# Antibody variants against a PPC domain-containing protein

The target is a PPC domain-containing protein, with this sequence: MIVIEIKDADLVEEIRRQAADAGVRNGVIVSLIGAVDRFTVSTMPSADPSADTITAYDLPGEITSAVGDIRNGTVHLHAGFGVEGDRVIGGHLHAATVGHWFARAYVQPVQE

The starting binder is an antibody Fv, made of heavy and light variable domains: VH: QITLKESGPTLVKPTQTLTLTCTVSGFSVKFFFLHWIRQPPGKALEWLGVIYIFGRKYYNAAFMSRLTITKDNSKNQVVLTMNNMDPVDTATYYCAREELYGQVIIYWGQGTLVTVSS VL: DIQMTQSPSSLSASVGDRVTITCKASQDIKFFLAWYQQKPGKAPKLLIYDADKRATGVPDRFSGSGYGTDFTFTISSLQPEDIATYFCQQYRSKRSTFGQGTKLEIK

The site on the target spans a helix, several strands and nearby loops. The helix presents the charged Glu13, Arg16, Arg17 and Asp21 along with the small Ala20. The strands contribute Arg38 to Thr40, Ile54 to Tyr57, and the histidines His92 and His94, while Arg25, Asn72 and Gly73 lie in loops.

Antibody residues are always marked heavy or light, and unmarked residues belong to the target. Numbering is sequential along each chain, and CDRs are the antibody's binding loops. Each step mutates the parent, meaning the best design so far, and is compared with it. All structures and outcomes here are computed predictions, and none comes from an experiment.

Step 1. With glutamine in place of heavy Phe54 in CDR-H2 and glutamate in place of light Phe32 in CDR-L1, predicted affinity is lower. Two aromatic rings give way to polar side chains, but neither design can be placed reliably on the target, so contacts cannot explain the loss. The starting design remains the parent.

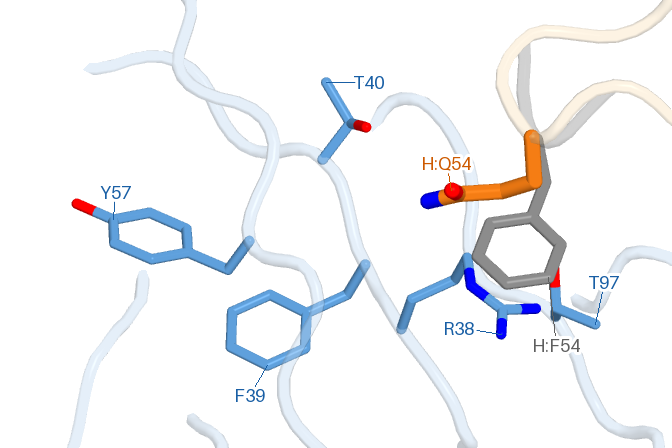
Glutamine in place of heavy Phe54, with the old binder laid onto the new pose, the old side chain gray, the new one orange, and target Arg38, Phe39, Thr40, Tyr57 and Thr97 blue. The close-ups each come from a single predicted structure, whose polar contacts are dashed; a bond that most other predictions lack is treated as absent in the text.

Step 2. Valine in place of light Phe31, in CDR-L1, is predicted to diminish binding. Valine is still hydrophobic but offers less surface than a ring. The binding geometry is again too uncertain to interpret, and the mutation is dropped.

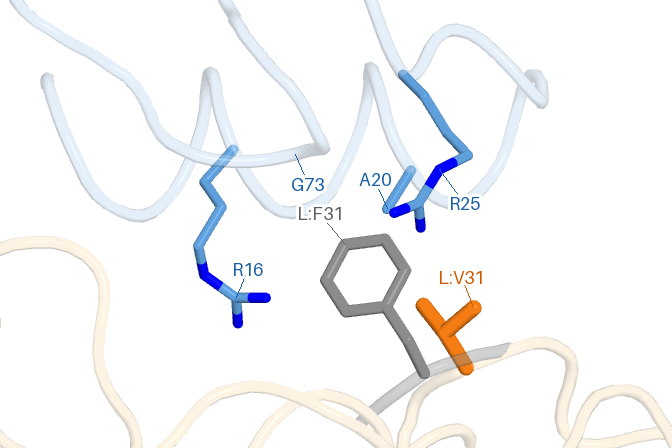
Valine in place of light Phe31, with target Arg16, Ala20, Arg25 and Gly73.

Step 3. With aspartate in place of heavy Tyr101, in CDR-H3, the modelled interface improves greatly. The antibody now takes up a defined position, in which the aspartate hydrogen bonds to His94. A short carboxylate is a good partner for histidine and may help anchor the loop, though there are no trustworthy earlier contacts to compare. This variant becomes the parent.

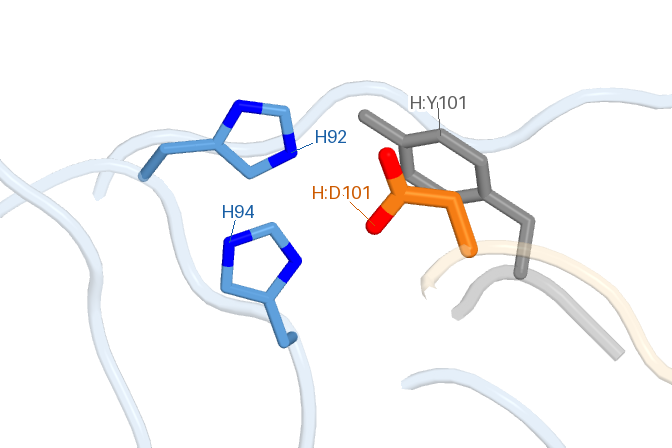
Aspartate in place of heavy Tyr101, with target His92 and His94 and the old binder laid onto the new pose.

Step 4. Glutamate in place of heavy Arg56 in CDR-H2, together with tyrosine in place of light Arg92 in CDR-L3, is predicted to boost binding strongly. The heavy arginine forms a salt bridge with Asp8, whereas the glutamate pairs with Arg38 and hydrogen bonds to Thr97. The light arginine pairs with Asp21 but brings a positive charge close to Arg17. Tyrosine lies against both and hydrogen bonds to Asp21, plausibly relieving that repulsion. Elsewhere, light Lys30 gains a salt bridge to Asp21, and light Lys53 comes near the similarly charged Arg25. Both mutations are carried forward, with the credit undivided.

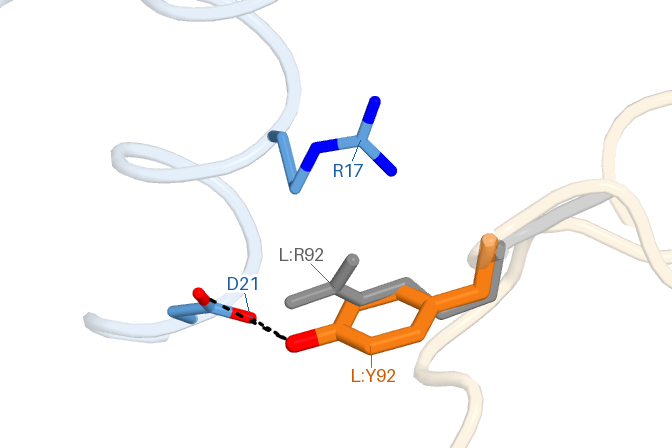
Tyrosine in place of light Arg92, with target Arg17 and Asp21.

Step 5. With tyrosine in place of heavy Leu100 in CDR-H3 and isoleucine in place of light Lys53 in CDR-L2, predicted affinity decreases sharply. The tyrosine keeps leucine's contact with His94, adds a hydrogen bond to it and reaches Ile54. Isoleucine removes the positive charge near Arg25, but cannot make lysine's hydrogen bonds to Thr74 and the Asn72 backbone. The salt bridge from light Lys30 to Asp21 also disappears. These polar losses may outweigh the gains, and the parent stays.

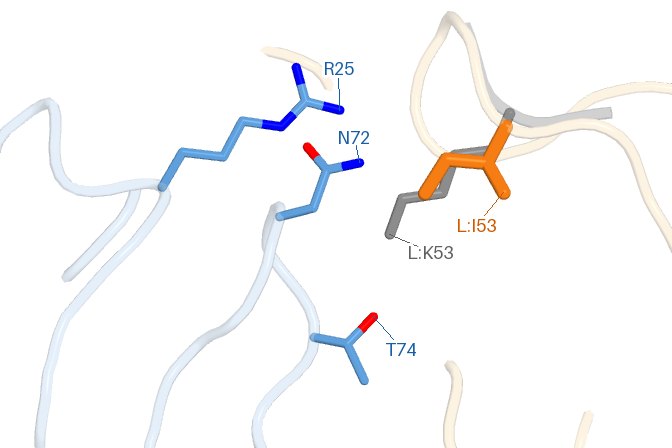
Isoleucine in place of light Lys53, with target Arg25, Asn72 and Thr74.

Step 6. In CDR-H1, arginine in place of heavy Phe32 plus tryptophan in place of heavy Phe33 is predicted to be damaging. The arginine only grazes Ile54, as the ring it replaces does. The tryptophan trades glancing contacts with Glu13 and Ala95 for firmer ones with Asp10 and Glu13. These contacts offer no clear reason for the decline. Neither mutation is kept.

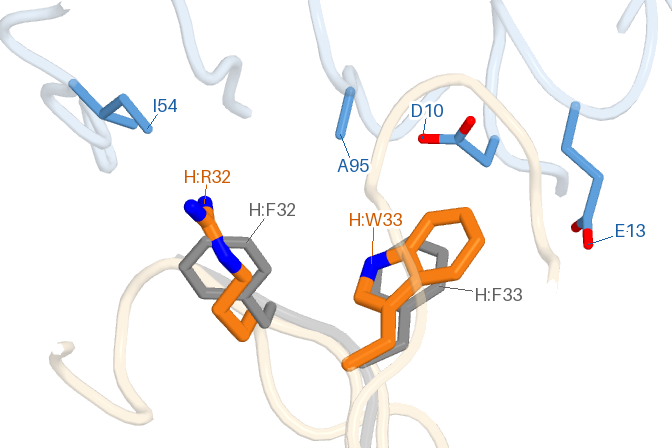
Arginine in place of heavy Phe32 and tryptophan in place of heavy Phe33, with target Asp10, Glu13, Ile54 and Ala95.

Step 7. With arginine in place of heavy Glu56 and tyrosine in place of heavy Asp101, both as in the starting design, the modelled interface deteriorates. The arginine exchanges the links to Arg38 and Thr97 for a hydrogen bond to the Asp8 backbone. The tyrosine rests against His92 and His94 but hydrogen bonds to Asp52 instead of His94, and light Lys30 loses its salt bridge. The parent's acidic pair seems better matched to this arginine and histidine surface, and it stays.

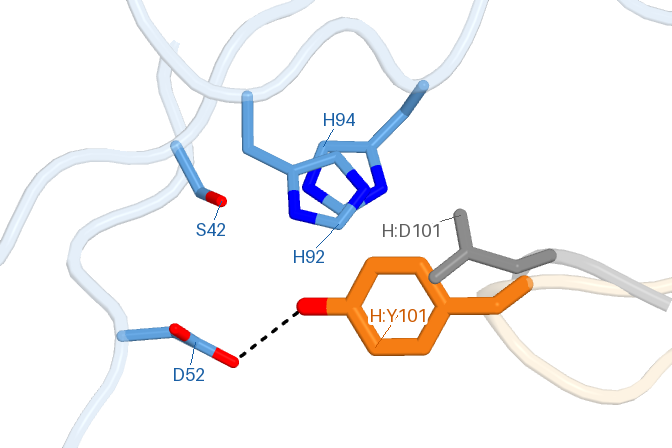
Tyrosine in place of heavy Asp101, with target Ser42, Asp52, His92 and His94.

Step 8. Glutamate in place of light Phe32, with threonine in place of light Lys94 in CDR-L3, leaves predicted affinity far lower. In the parent, the ring sits against Arg16 and Ala20, while the lysine just brushes Glu13. The variant has no dependable binding position and is set aside. Losing the ring is the likelier cause, although this step does not separate the two.

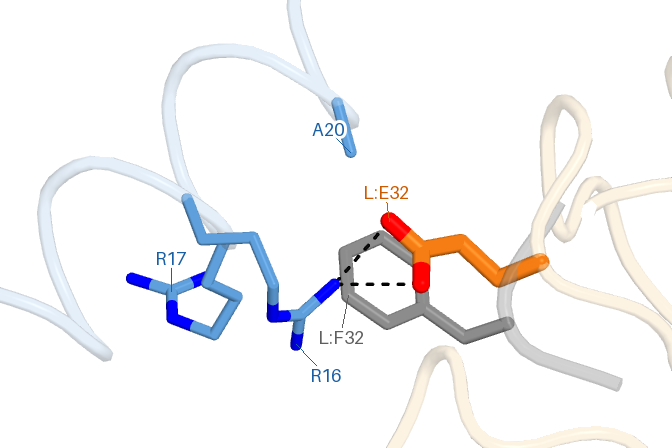
Glutamate in place of light Phe32, with target Arg16, Arg17 and Ala20.

Step 9. Valine in place of heavy Phe31 in CDR-H1, combined with lysine in place of heavy Gln103 in CDR-H3, is predicted to be tolerated, with little net change. Valine meets Ile54, Thr55 and Ala56 as the ring does. Around it, heavy Phe32 and heavy Leu100 settle against Ile54, and heavy Ile53 against Thr40. The lysine swaps glutamine's hydrogen bond to Arg16 for a salt bridge with Glu13. The changes may balance out, and the parent is retained.

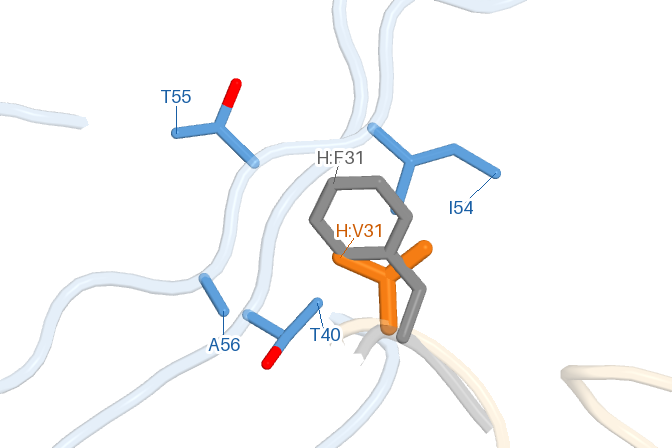
Valine in place of heavy Phe31, with target Thr40, Ile54, Thr55 and Ala56.

Step 10. With valine in place of heavy Phe31 and tyrosine in place of light Phe31, predicted affinity increases. Valine keeps Ile54 and Thr55 but gives up Ala56, while heavy Phe32 closes on Ile54 and heavy Ile53 on Thr40. The tyrosine covers Ala20, Arg25 and Gly73 just as phenylalanine does. A snugger fit along the strands may outweigh a new approach of heavy Glu98 to the negative Glu13, but neither mutation is tested alone. Both enter the parent.

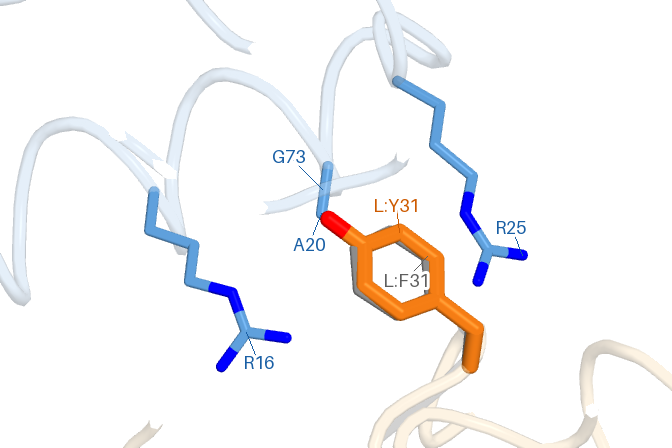
Tyrosine in place of light Phe31, with target Arg16, Ala20, Arg25 and Gly73.

Step 11. Leucine in place of heavy Ile53, in CDR-H2, is predicted to diminish binding. Both isomers touch Thr40, but the neighbouring heavy Phe54 loses its contact with Phe39. Isoleucine branches closer to the backbone, which may help position that ring. The parent keeps it.

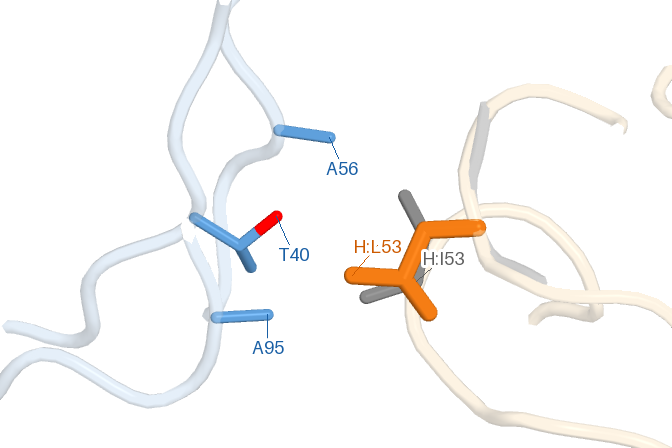
Leucine in place of heavy Ile53, with target Thr40, Ala56 and Ala95.

Step 12. With valine in place of light Tyr31 and serine in place of light Asp52 in CDR-L2, the modelled interface deteriorates markedly. Where the ring spans Ala20, Arg25 and Gly73, valine only skims Arg25. Serine loses aspartate's salt bridge to that arginine and finds no lasting partner, and a backbone hydrogen bond between light Asp50 and Arg25 goes too. The pair appears to dismantle the hold on Arg25, and it is discarded.

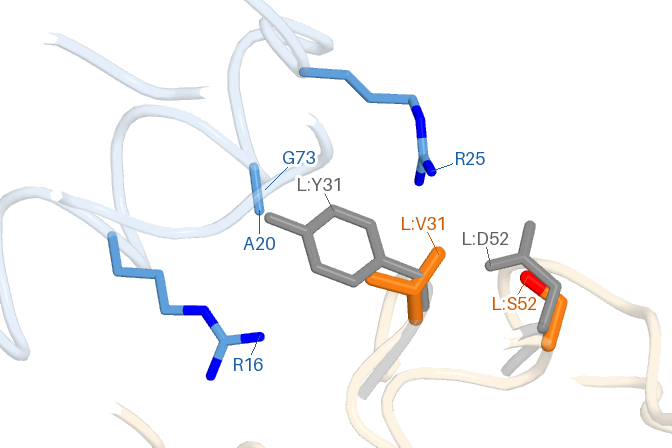
Valine in place of light Tyr31 and serine in place of light Asp52, with target Arg16, Ala20, Arg25 and Gly73.

Step 13. In CDR-L1, arginine in place of light Lys30 and phenylalanine in place of light Tyr31 leave predicted affinity essentially unchanged. Arginine preserves the salt bridge with Asp21, the ring keeps the same neighbours, and light Tyr67 gains a hydrogen bond to the Ala20 backbone. Positive charge and an aromatic ring seem to matter more here than the exact residues. The parent stands.

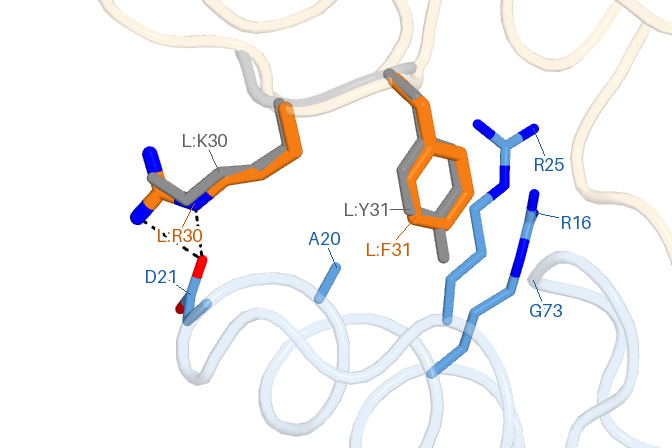
Arginine in place of light Lys30 and phenylalanine in place of light Tyr31, with target Arg16, Ala20, Asp21, Arg25 and Gly73.

Step 14. Isoleucine in place of heavy Val31 and serine in place of heavy Asp101 give a lower predicted affinity. Isoleucine keeps Ile54 but loses Thr55, and heavy Phe32 eases away from Ile54. The parent's aspartate hydrogen bonds to both His92 and His94, which the shorter, neutral serine scarcely reaches. Either mutation could be responsible, and neither is carried forward.

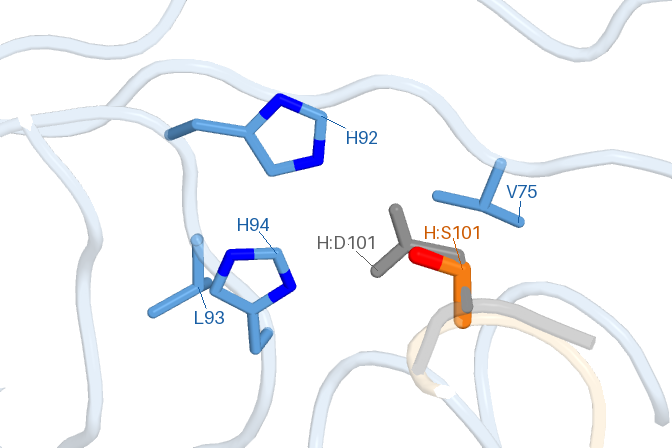
Serine in place of heavy Asp101, with target Val75, His92, Leu93 and His94.

Step 15. Leucine in place of light Phe32 is predicted to be highly damaging. The ring's close fit against Arg16 and Ala20 dwindles to a faint touch. Heavy Gly102 loses its backbone hydrogen bond to Arg16 and light Lys30 its salt bridge to Asp21, although heavy Gln103 gains a hydrogen bond to Glu13. This single mutation suggests that hydrophobicity is not enough, and that the flat ring supports contacts from both chains. Phenylalanine stays.

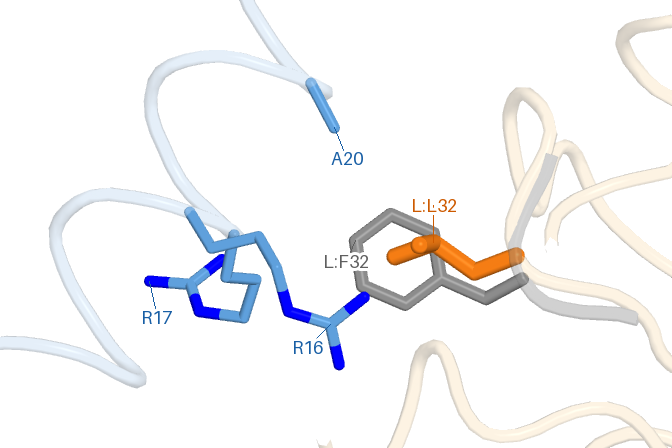
Leucine in place of light Phe32, with target Arg16, Arg17 and Ala20.

Step 16. With phenylalanine in place of heavy Val31 and glutamine in place of light Phe32, predicted affinity decreases steeply. The parent uses these positions to meet Ile54 and Thr55 on one side and Arg16 and Ala20 on the other, whereas the variant cannot be placed with any certainty. Earlier parents adopt a defined position with heavy Phe31, so suspicion falls mainly on the glutamine. The parent is unchanged.

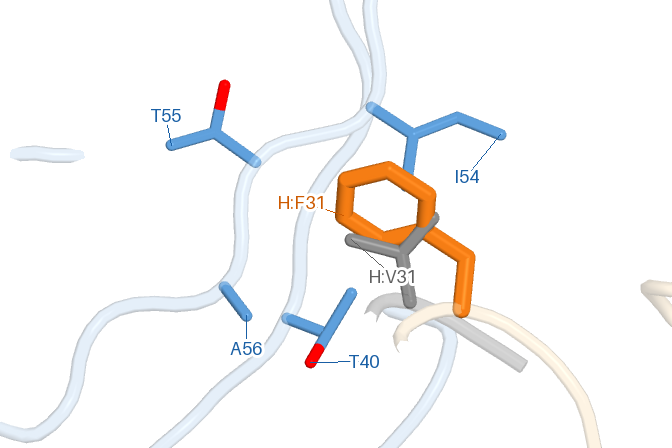
Phenylalanine in place of heavy Val31, with target Thr40, Ile54, Thr55 and Ala56.

The best design in the series is the variant from step 10: VH: QITLKESGPTLVKPTQTLTLTCTVSGFSVKVFFLHWIRQPPGKALEWLGVIYIFGEKYYNAAFMSRLTITKDNSKNQVVLTMNNMDPVDTATYYCAREELDGQVIIYWGQGTLVTVSS VL: DIQMTQSPSSLSASVGDRVTITCKASQDIKYFLAWYQQKPGKAPKLLIYDADKRATGVPDRFSGSGYGTDFTFTISSLQPEDIATYFCQQYYSKRSTFGQGTKLEIK

It differs from the start by heavy Val31, heavy Glu56, heavy Asp101, light Tyr31 and light Tyr92. Its predicted affinity is far higher, and its interface is modelled with confidence.

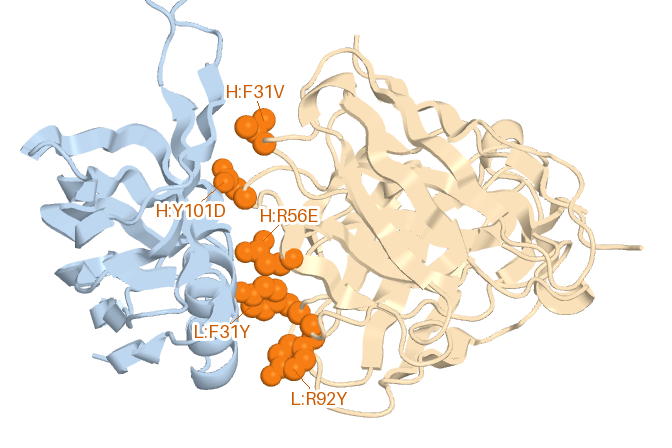
The whole final complex, with the target pale blue, the antibody pale orange and the side chains that differ from the start as orange spheres.

Along the target's helix, the predictions favor aromatic rings flanked by polar partners. The clearest case is light Phe32 against Arg16 and Ala20. Beside it, light position 31 suits tyrosine or phenylalanine, light position 30 suits lysine or arginine facing Asp21, and light Tyr92 offers a neutral surface next to Arg17. Light Asp50 and light Asp52 supply negative charges for Arg16 and Arg25, while light Lys53 donates hydrogen bonds to Asn72 and Thr74.

On the strands, they favor aspartate at heavy position 101 for His92 and His94, and glutamate at heavy position 56 near Thr97, though the latter is only tested alongside other mutations. Heavy Val31, heavy Ile53, heavy Phe54 and heavy Leu100 provide hydrophobic cover around the target's Phe39, Thr40 and Ile54.

The predictions argue against removing the ring at light position 31 or 32, changing the branching at heavy position 53, or stripping polar groups from CDR-L2. Extra bulk is no shortcut either, since the variants with larger rings at heavy positions 33 and 100 gain local contacts yet have lower predicted affinity.